The target is Phl p 2, a pollen allergen from Phleum pratense.

Target sequence: VPKVTFTVEKGSNEKHLAVLVKYEGDTMAEVELREHGSDEWVAMTKGEGGVWTFDSEEPLQGPFNFRFLTEKGMKNVFDDVVPEKYTIGATYAPEE

Starting nanobody, numbered sequentially along the chain: EVQLLESGGGEVQPGGSLRLSCAASGFAIRHNWMSWYRQAPGKQREWVSEIFLAGRTYYAESVKGRFTISRDNAKNTLYLQMSSLRAEDTAVYYCAKQTLLHGGRVIYHWGQGTLVTVKP

Predicted complex (target, then binder):
Amino acid sequence: VPKVTFTVEKGSNEKHLAVLVKYEGDTMAEVELREHGSDEWVAMTKGEGGVWTFDSEEPLQGPFNFRFLTEKGMKNVFDDVVPEKYTIGATYAPEE
Amino acid sequence: EVQLLESGGGEVQPGGSLRLSCAASGFAIRHNWMSWYRQAPGKQREWVSEIFLAGRTYYAESVKGRFTISRDNAKNTLYLQMSSLRAEDTAVYYCAKQTLLHGGRVIYHWGQGTLVTVKP
Repeated sequence: VPKVTFTVEKGSNEKHLAVLVKYEGDTMAEVELREHGSDEWVAMTKGEGGVWTFDSEEPLQGPFNFRFLTEKGMKNVFDDVVPEKYTIGATYAPEE
Repeated sequence: EVQLLESGGGEVQPGGSLRLSCAASGFAIRHNWMSWYRQAPGKQREWVSEIFLAGRTYYAESVKGRFTISRDNAKNTLYLQMSSLRAEDTAVYYCAKQTLLHGGRVIYHWGQGTLVTVKP
């Protein structure tokens, strides 16, 4: 069972990414996103229930990379977690 | 080339205040996890404070309520406002840029440090 998962939430589209982030035994304090081809991380907006969102003026470029800080202090980064051609409602986990 | 240059250290009396600055070059602080660490003589370097991209700040329990981390993205400069200083705050203070690797390992880029001495 993966320690962290990312579920693409309803409402996600080419300019809006919403992901439910679950971490075993913990919750997220900060979640940051990096698009394919970008060398810059951006902060996601914390929503309700473990959902994090990002809105873009330009179409978002997947696959999507994530890094995070949990409330209990764990930090990690995972590349290519959510594919460019994601499915709404699908749950993705980093390869370990 | 990533460079971090701390300044603002010095001697103060207990209860005094100092503001440390860290001028960054070679990268933009707004896009990076920035932190302060300190190292007292004979001790391991310890985390003091951190600021994340959204501006949320975090502090070691020993400094909470007395220290404030901040940044000026336009000047590419990180700050640490220290107040109510105590003798145990005496240390070399380091600005750090963190690069987070898969598996949770962090690579740090450090400045040369600035000495803060709080007289006993």

Every structure and effect described here comes from computational prediction, not measurement.

## Mutant 1: Leu101 and His102

Q: With tyrosine in place of Leu101 and arginine in place of His102, is the nanobody predicted to bind more strongly or more weakly than the reference, our best design so far?

A: More weakly, so the starting design remains the reference. In CDR3, either residue at 101 only grazes the target. Arg102 keeps histidine's contact with target Phe78 and adds a hydrogen bond to the target's Glu95 backbone. However, binder Tyr58 loses its hydrogen bond to target Glu30, which may outweigh the gains.

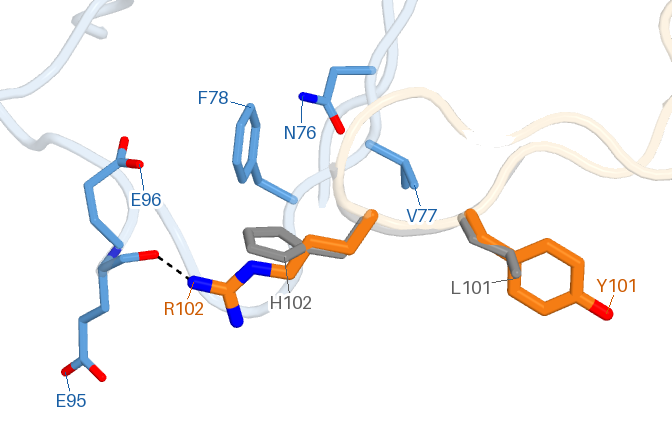
Tyrosine in place of Leu101 and arginine in place of His102 near target Phe78 and Glu95, with old side chains gray, new ones orange and target residues blue. Dashes in these pictures mark polar contacts in a single prediction; the discussion ignores those that don't recur across predictions.

## Mutant 2: Ala54 and Gly103

Q: How is predicted binding affected by asparagine in place of Ala54 and threonine in place of Gly103?

A: Very negatively. Ala54 only brushes the target, while Gly103 makes a backbone hydrogen bond to target Asn76. That loop may need glycine's flexibility, but the mutant has no reliable pose to inspect.

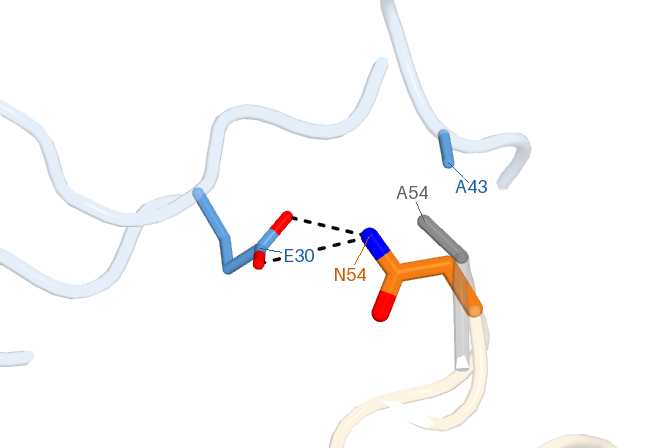
Asparagine in place of Ala54, beside target Glu30 and Ala43.

## Mutant 3: Ala54 and Arg56

Q: Evaluate tryptophan in place of Ala54 and methionine in place of Arg56: better predicted binder, worse, or equivalent?

A: Far worse. The pair adds bulk to CDR2 and removes a positive charge beside target Glu30. Either could hurt, and the modelled complex is too uncertain to say which.

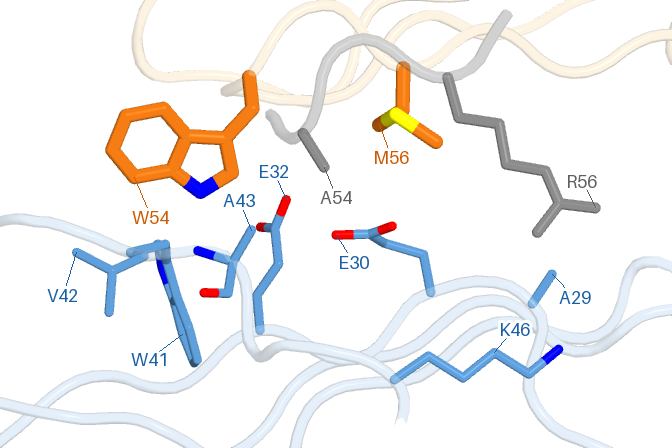
Tryptophan in place of Ala54 and methionine in place of Arg56, near target Glu30 and Ala43.

## Mutant 4: Ala54 and Tyr58

Q: Choose a label for arginine in place of Ala54 and threonine in place of Tyr58: beneficial, detrimental, or neutral?

A: Slightly detrimental to predicted binding. Arg54 forms a salt bridge with target Glu30, but the short Thr58 gives up tyrosine's contacts with target Glu30 and Leu69. Gain and loss may nearly cancel.

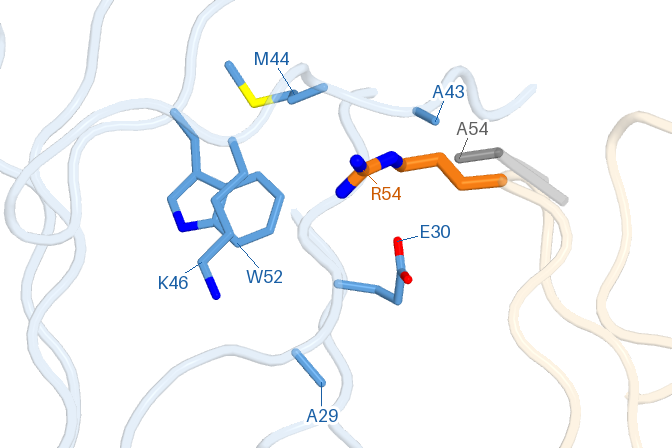
Arginine in place of Ala54, near target Glu30 and Ala43.

## Mutant 5: Tyr58 and Gly104

Q: Does isoleucine in place of Tyr58, with tryptophan in place of Gly104, give a stronger or weaker predicted binder?

A: A much weaker one. In the reference, Tyr58 hydrogen-bonds to target Glu30, and the Gly104 backbone to target Asn76. Isoleucine lacks the hydroxyl and tryptophan could crowd the loop, though no dependable pose confirms a cause.

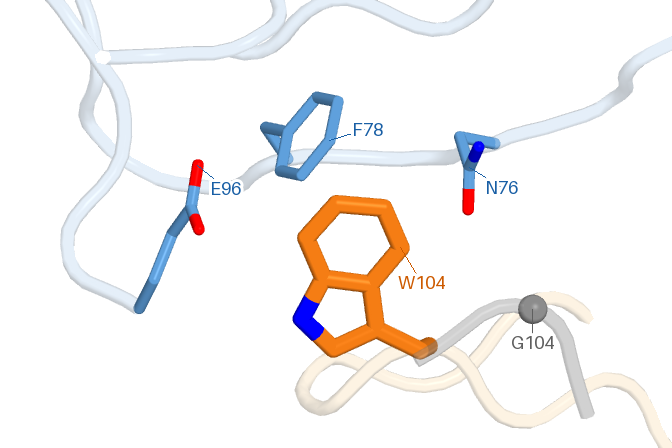
Tryptophan in place of Gly104 near target Asn76 and Phe78, with the old binder overlaid on the new pose.

## Mutant 6: His102 and Gly103

Q: How does predicted binding respond to glutamine in place of His102 and arginine in place of Gly103?

A: Negatively. Gln102 trades contact with the target's Phe78 for a hydrogen bond to its Asp79, and Arg103 loses the backbone bond to target Asn76. This again suggests that glycine suits position 103.

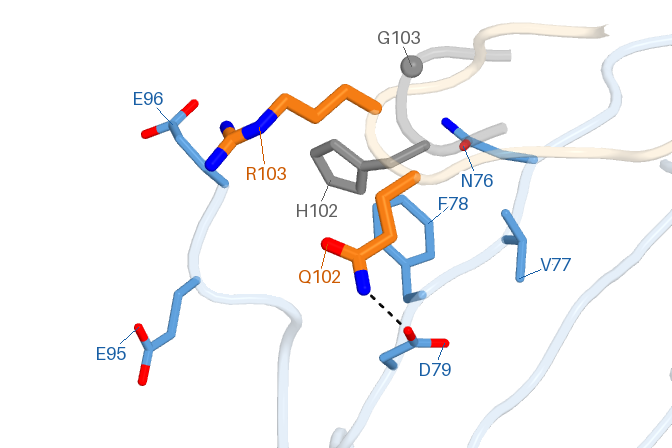
Glutamine in place of His102 and arginine in place of Gly103, near target Asn76, Phe78 and Asp79.

## Mutant 7: His102 and Val106

Q: Evaluate arginine in place of His102 and isoleucine in place of Val106: better, worse, or equivalent?

A: A better predicted binder, and both mutations enter the reference. The contacts don't explain why. Here Arg102 only skims the target, where histidine rested against target Phe78, and Ile106 just reaches target Lys75.

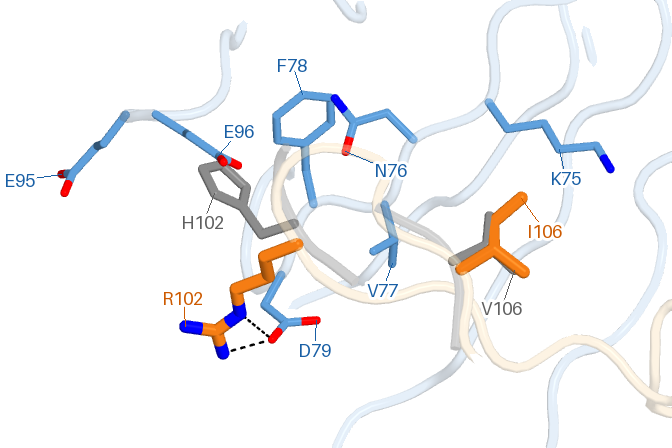
Arginine in place of His102 and isoleucine in place of Val106, near target Lys75, Phe78 and Glu96.

## Mutant 8: Gln98 and Leu101

Q: Is glutamate in place of Gln98, with tyrosine in place of Leu101, predicted to be beneficial, detrimental, or neutral?

A: Beneficial, and both are carried forward. Glu98 turns a hydrogen bond with target Lys75 into a salt bridge, joining binder Glu50 at that positive charge. Binder Leu53 also gains a backbone hydrogen bond to target Glu32. Tyr101 stays peripheral, though this pair alone cannot separate the two effects.

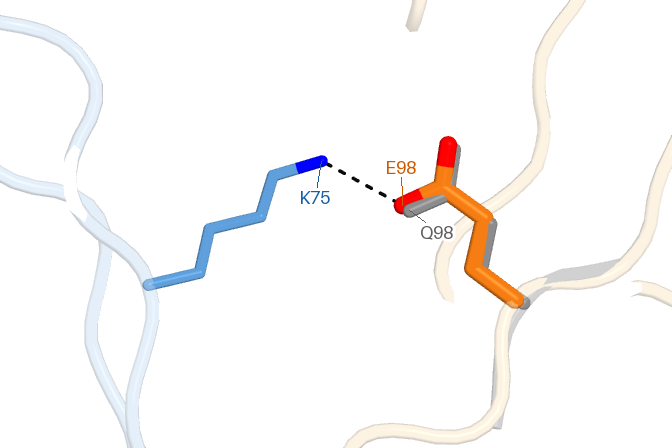
Glutamate in place of Gln98, beside target Lys75.

## Mutant 9: Glu50 and Phe52

Q: With glutamine in place of Glu50 and isoleucine in place of Phe52, is predicted binding stronger or weaker?

A: Far weaker. Neutral Gln50 reduces a salt bridge with target Lys75 to a hydrogen bond, and Ile52 loses the aromatic ring's contact with target Leu69. Lost charge pairing and lost hydrophobic contact could both contribute.

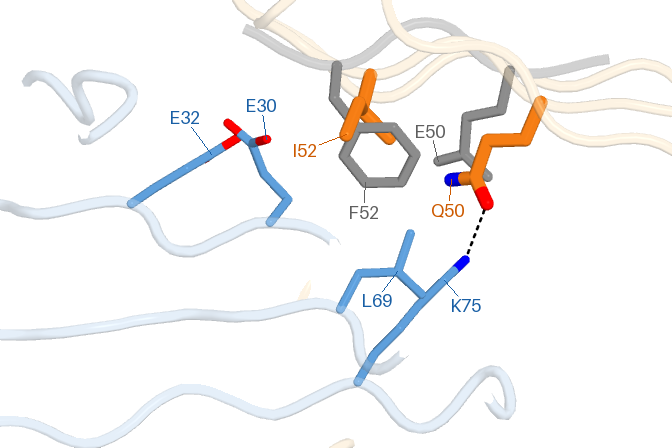
Glutamine in place of Glu50 and isoleucine in place of Phe52, near target Leu69 and Lys75.

## Mutant 10: Tyr58 and Arg102

Q: How is modelled binding affected by phenylalanine in place of Tyr58 and histidine in place of Arg102?

A: Very negatively. Phe58 still meets target Leu69 but has no hydroxyl for target Glu30. In the current reference, Arg102 lies against the target's Phe78 and hydrogen-bonds to its Glu95 backbone, and histidine here does neither. Either loss may matter.

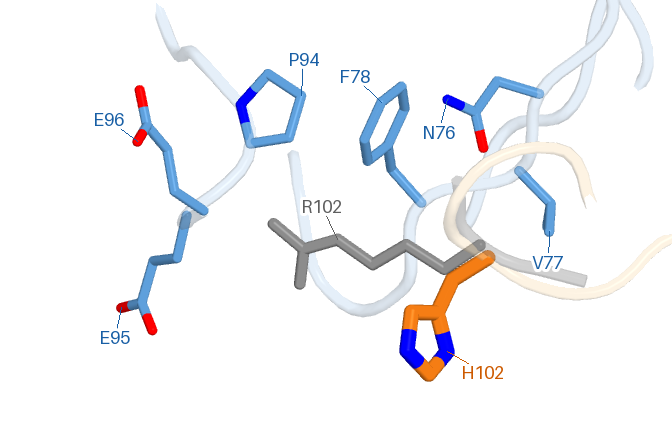
Histidine in place of Arg102, near target Phe78 and Glu95.

## Mutant 11: Arg56

Q: Evaluate threonine in place of Arg56: better predicted binder, worse, or equivalent?

A: Worse. Threonine hydrogen-bonds to target Glu30 but cannot reproduce arginine's salt bridge. Binder Leu53 and Tyr58 also lose their hydrogen bonds to the target, so the cost may be spread across CDR2.

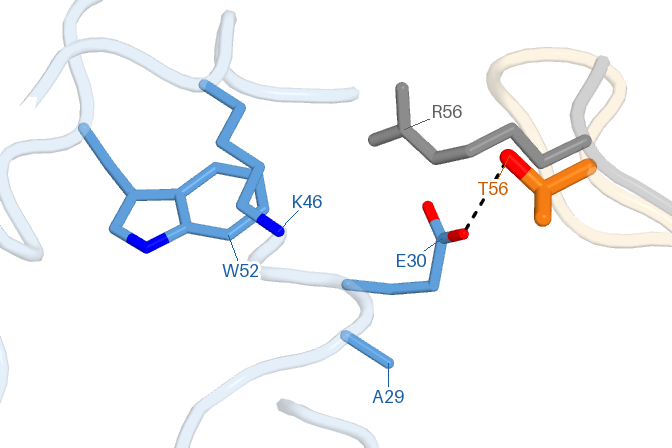
Threonine in place of Arg56, near target Ala29 and Glu30.

## Mutant 12: Arg56 and Tyr58

Q: Which label fits threonine in place of Arg56 plus asparagine in place of Tyr58: beneficial, detrimental, or neutral?

A: About neutral for predicted binding, so the reference stays. Asn58 hardly reaches target Leu69, but the backbones of binder Leu53, Ala54 and Thr56 now hydrogen-bond to target Glu30. This rearrangement may compensate for the missing salt bridge.

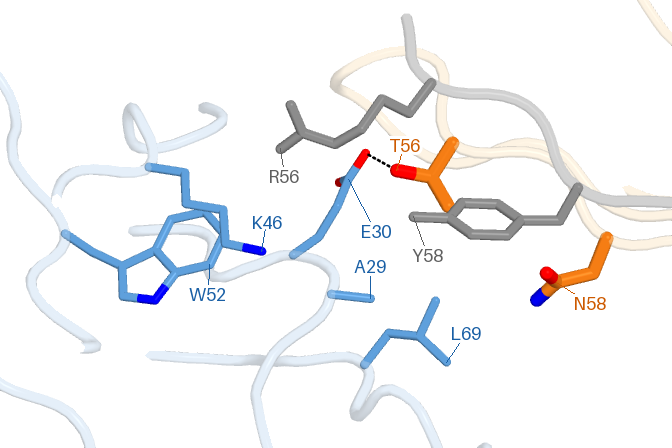
Threonine in place of Arg56 and asparagine in place of Tyr58, near target Glu30 and Leu69.

## Mutant 13: Trp33

Q: Does glutamate in place of Trp33 make a stronger or weaker predicted binder?

A: A far weaker one. This CDR1 tryptophan hydrogen-bonds to the target's Glu32 and nestles against its Arg67, Phe68 and Lys75. Glutamate gains a salt bridge with target Arg67, but loses that broad contact and probably repels target Glu32.

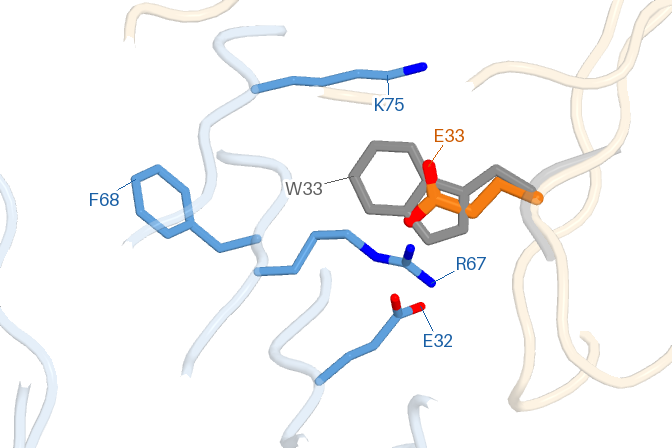
Glutamate in place of Trp33, among target Glu32, Arg67, Phe68 and Lys75.

## Mutant 14: Glu98 and Leu100

Q: What happens to predicted binding with tyrosine in place of Glu98 and threonine in place of Leu100?

A: It falls sharply. The mutations remove a charge partner for target Lys75 and a hydrophobic side chain lying along target Lys75, Asn76 and Val77. Without a trustworthy pose, the new contacts are unknown.

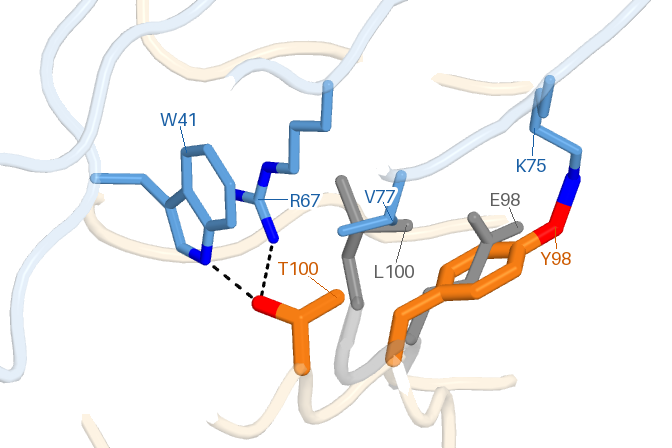
Tyrosine in place of Glu98 and threonine in place of Leu100 near target Lys75 and Val77, with the old binder overlaid on the new pose.

## Mutant 15: Ile106

Q: Evaluate valine in place of Ile106: better predicted binder, worse, or equivalent?

A: Slightly better, so the original valine returns to the reference. Both side chains merely graze target Lys75, leaving the small gain unexplained.

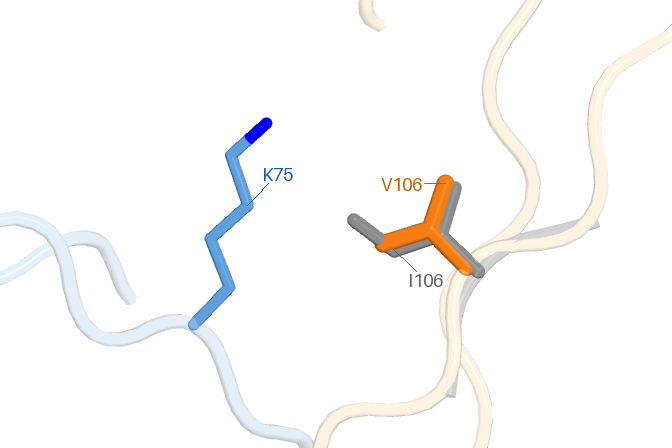
Valine in place of Ile106, near target Lys75.

## Mutant 16: Trp33 and Leu100

Q: Choose a label for glutamate in place of Trp33 and tyrosine in place of Leu100: beneficial, detrimental, or neutral?

A: Strongly detrimental to predicted binding, and no convincing pose emerges. Both original residues sit against target Lys75. Glu33 alone is already very costly in mutant 13, so we learn little about Tyr100.

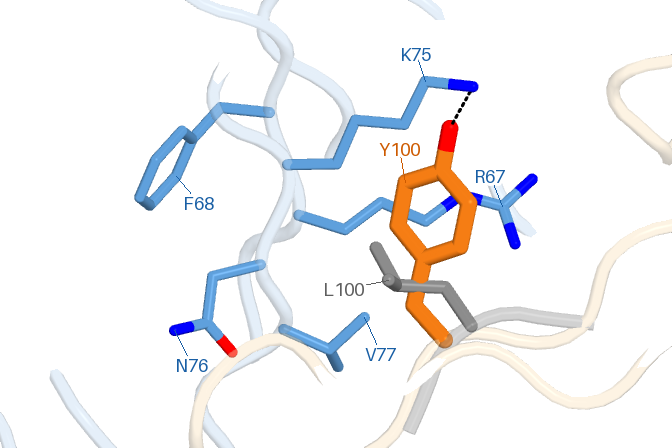
Tyrosine in place of Leu100, near target Lys75, Asn76 and Val77.

## Mutant 17: His31 and Arg102

Q: With tyrosine in place of His31 and lysine in place of Arg102, is binding expected to be stronger or weaker?

A: Weaker. In CDR1, Tyr31 preserves hydrogen bonds to the target's Glu40 and Arg67 but drops the one to its Trp41 backbone. Lys102 leaves the target's Phe78 and Glu95 for its Glu96. Keeping a ring or a charge may not be enough when the shape changes.

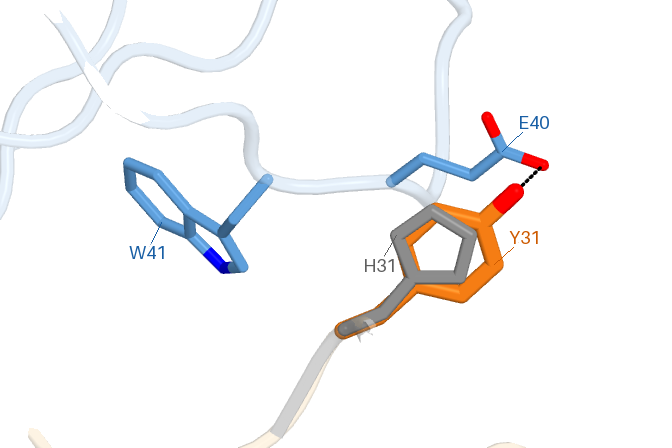
Tyrosine in place of His31, beside target Glu40 and Trp41.

## Mutant 18: Asn32

Q: How is predicted binding affected by glutamine in place of Asn32?

A: Very negatively. Neither residue does more than brush target Arg67, so the effect looks indirect. Binder His31 and Leu53 lose hydrogen bonds to target Glu40 and Glu32 respectively, suggesting that the longer side chain disturbs the loops.

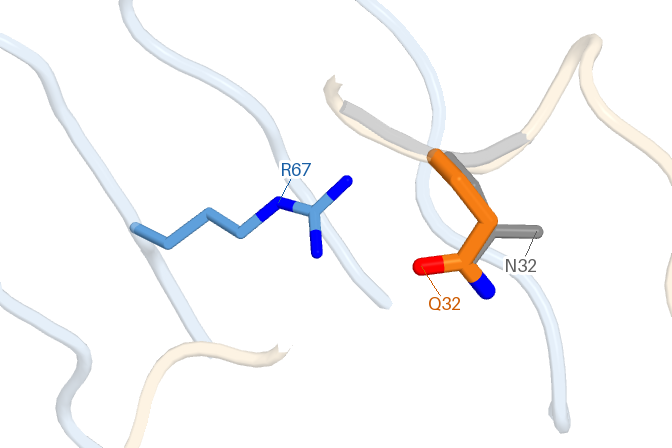
Glutamine in place of Asn32, near target Arg67.

## Mutant 19: Arg56

Q: Evaluate threonine in place of Arg56, now with Val106 in the binder: better, worse, or equivalent?

A: A far worse predicted binder. The salt bridge with target Glu30 again becomes a hydrogen bond, and binder His31, Leu53 and Tyr58 each lose a contact. The contacts don't clearly explain why the penalty exceeds that of mutant 11.

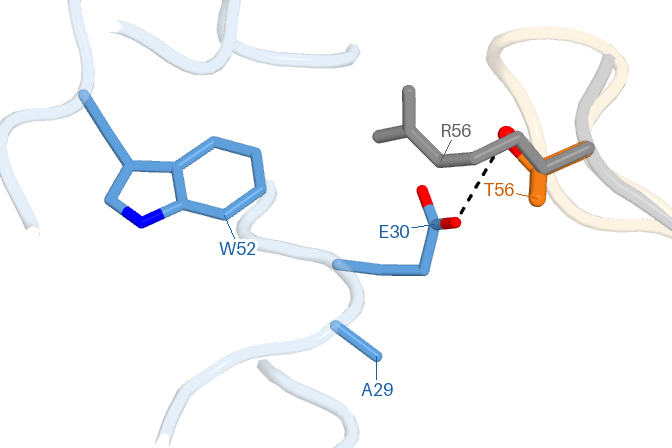
Threonine in place of Arg56, near target Ala29, Glu30 and Trp52.

## What Phl p 2 wants from a binder

The best design overall is mutant 15: EVQLLESGGGEVQPGGSLRLSCAASGFAIRHNWMSWYRQAPGKQREWVSEIFLAGRTYYAESVKGRFTISRDNAKNTLYLQMSSLRAEDTAVYYCAKETLYRGGRVIYHWGQGTLVTVKP

It carries glutamate in place of Gln98, tyrosine in place of Leu101 and arginine in place of His102. Its modelled interface is confident, and it is predicted to bind far better than the start. Only Glu98 separates it from mutant 1, which fares worse than the start, so that mutation is decisive in this background.

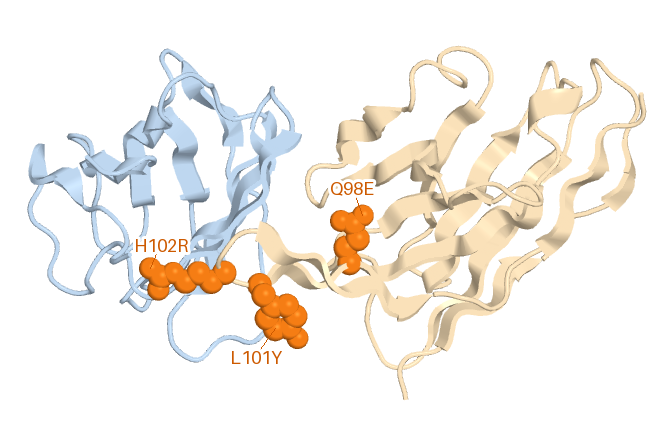
The final complex, with the target pale blue, the binder pale orange and side chains that differ from the start as orange spheres.

The predictions favor complementary charges: binder Glu50 and Glu98 around target Lys75, and binder Arg56 at target Glu30. Threonine at 56 breaks even only alongside Asn58. They also favor large aromatic or hydrophobic side chains, with binder Trp33 across target Glu32, Arg67, Phe68 and Lys75, binder Phe52 and Tyr58 against target Leu69, and binder Leu100 along target Lys75 to Val77.

Around these, the predictions favor binder His31 by target Glu40 and Trp41, binder Arg102 by target Phe78 and Glu95, and glycines at 103 and 104 offering their backbones to target Asn76. Many of these preferences rest on paired mutations and remain tentative. The clearest things to avoid, each costly to predicted binding on its own, are glutamate at binder position 33, glutamine at 32 and an uncompensated threonine at 56.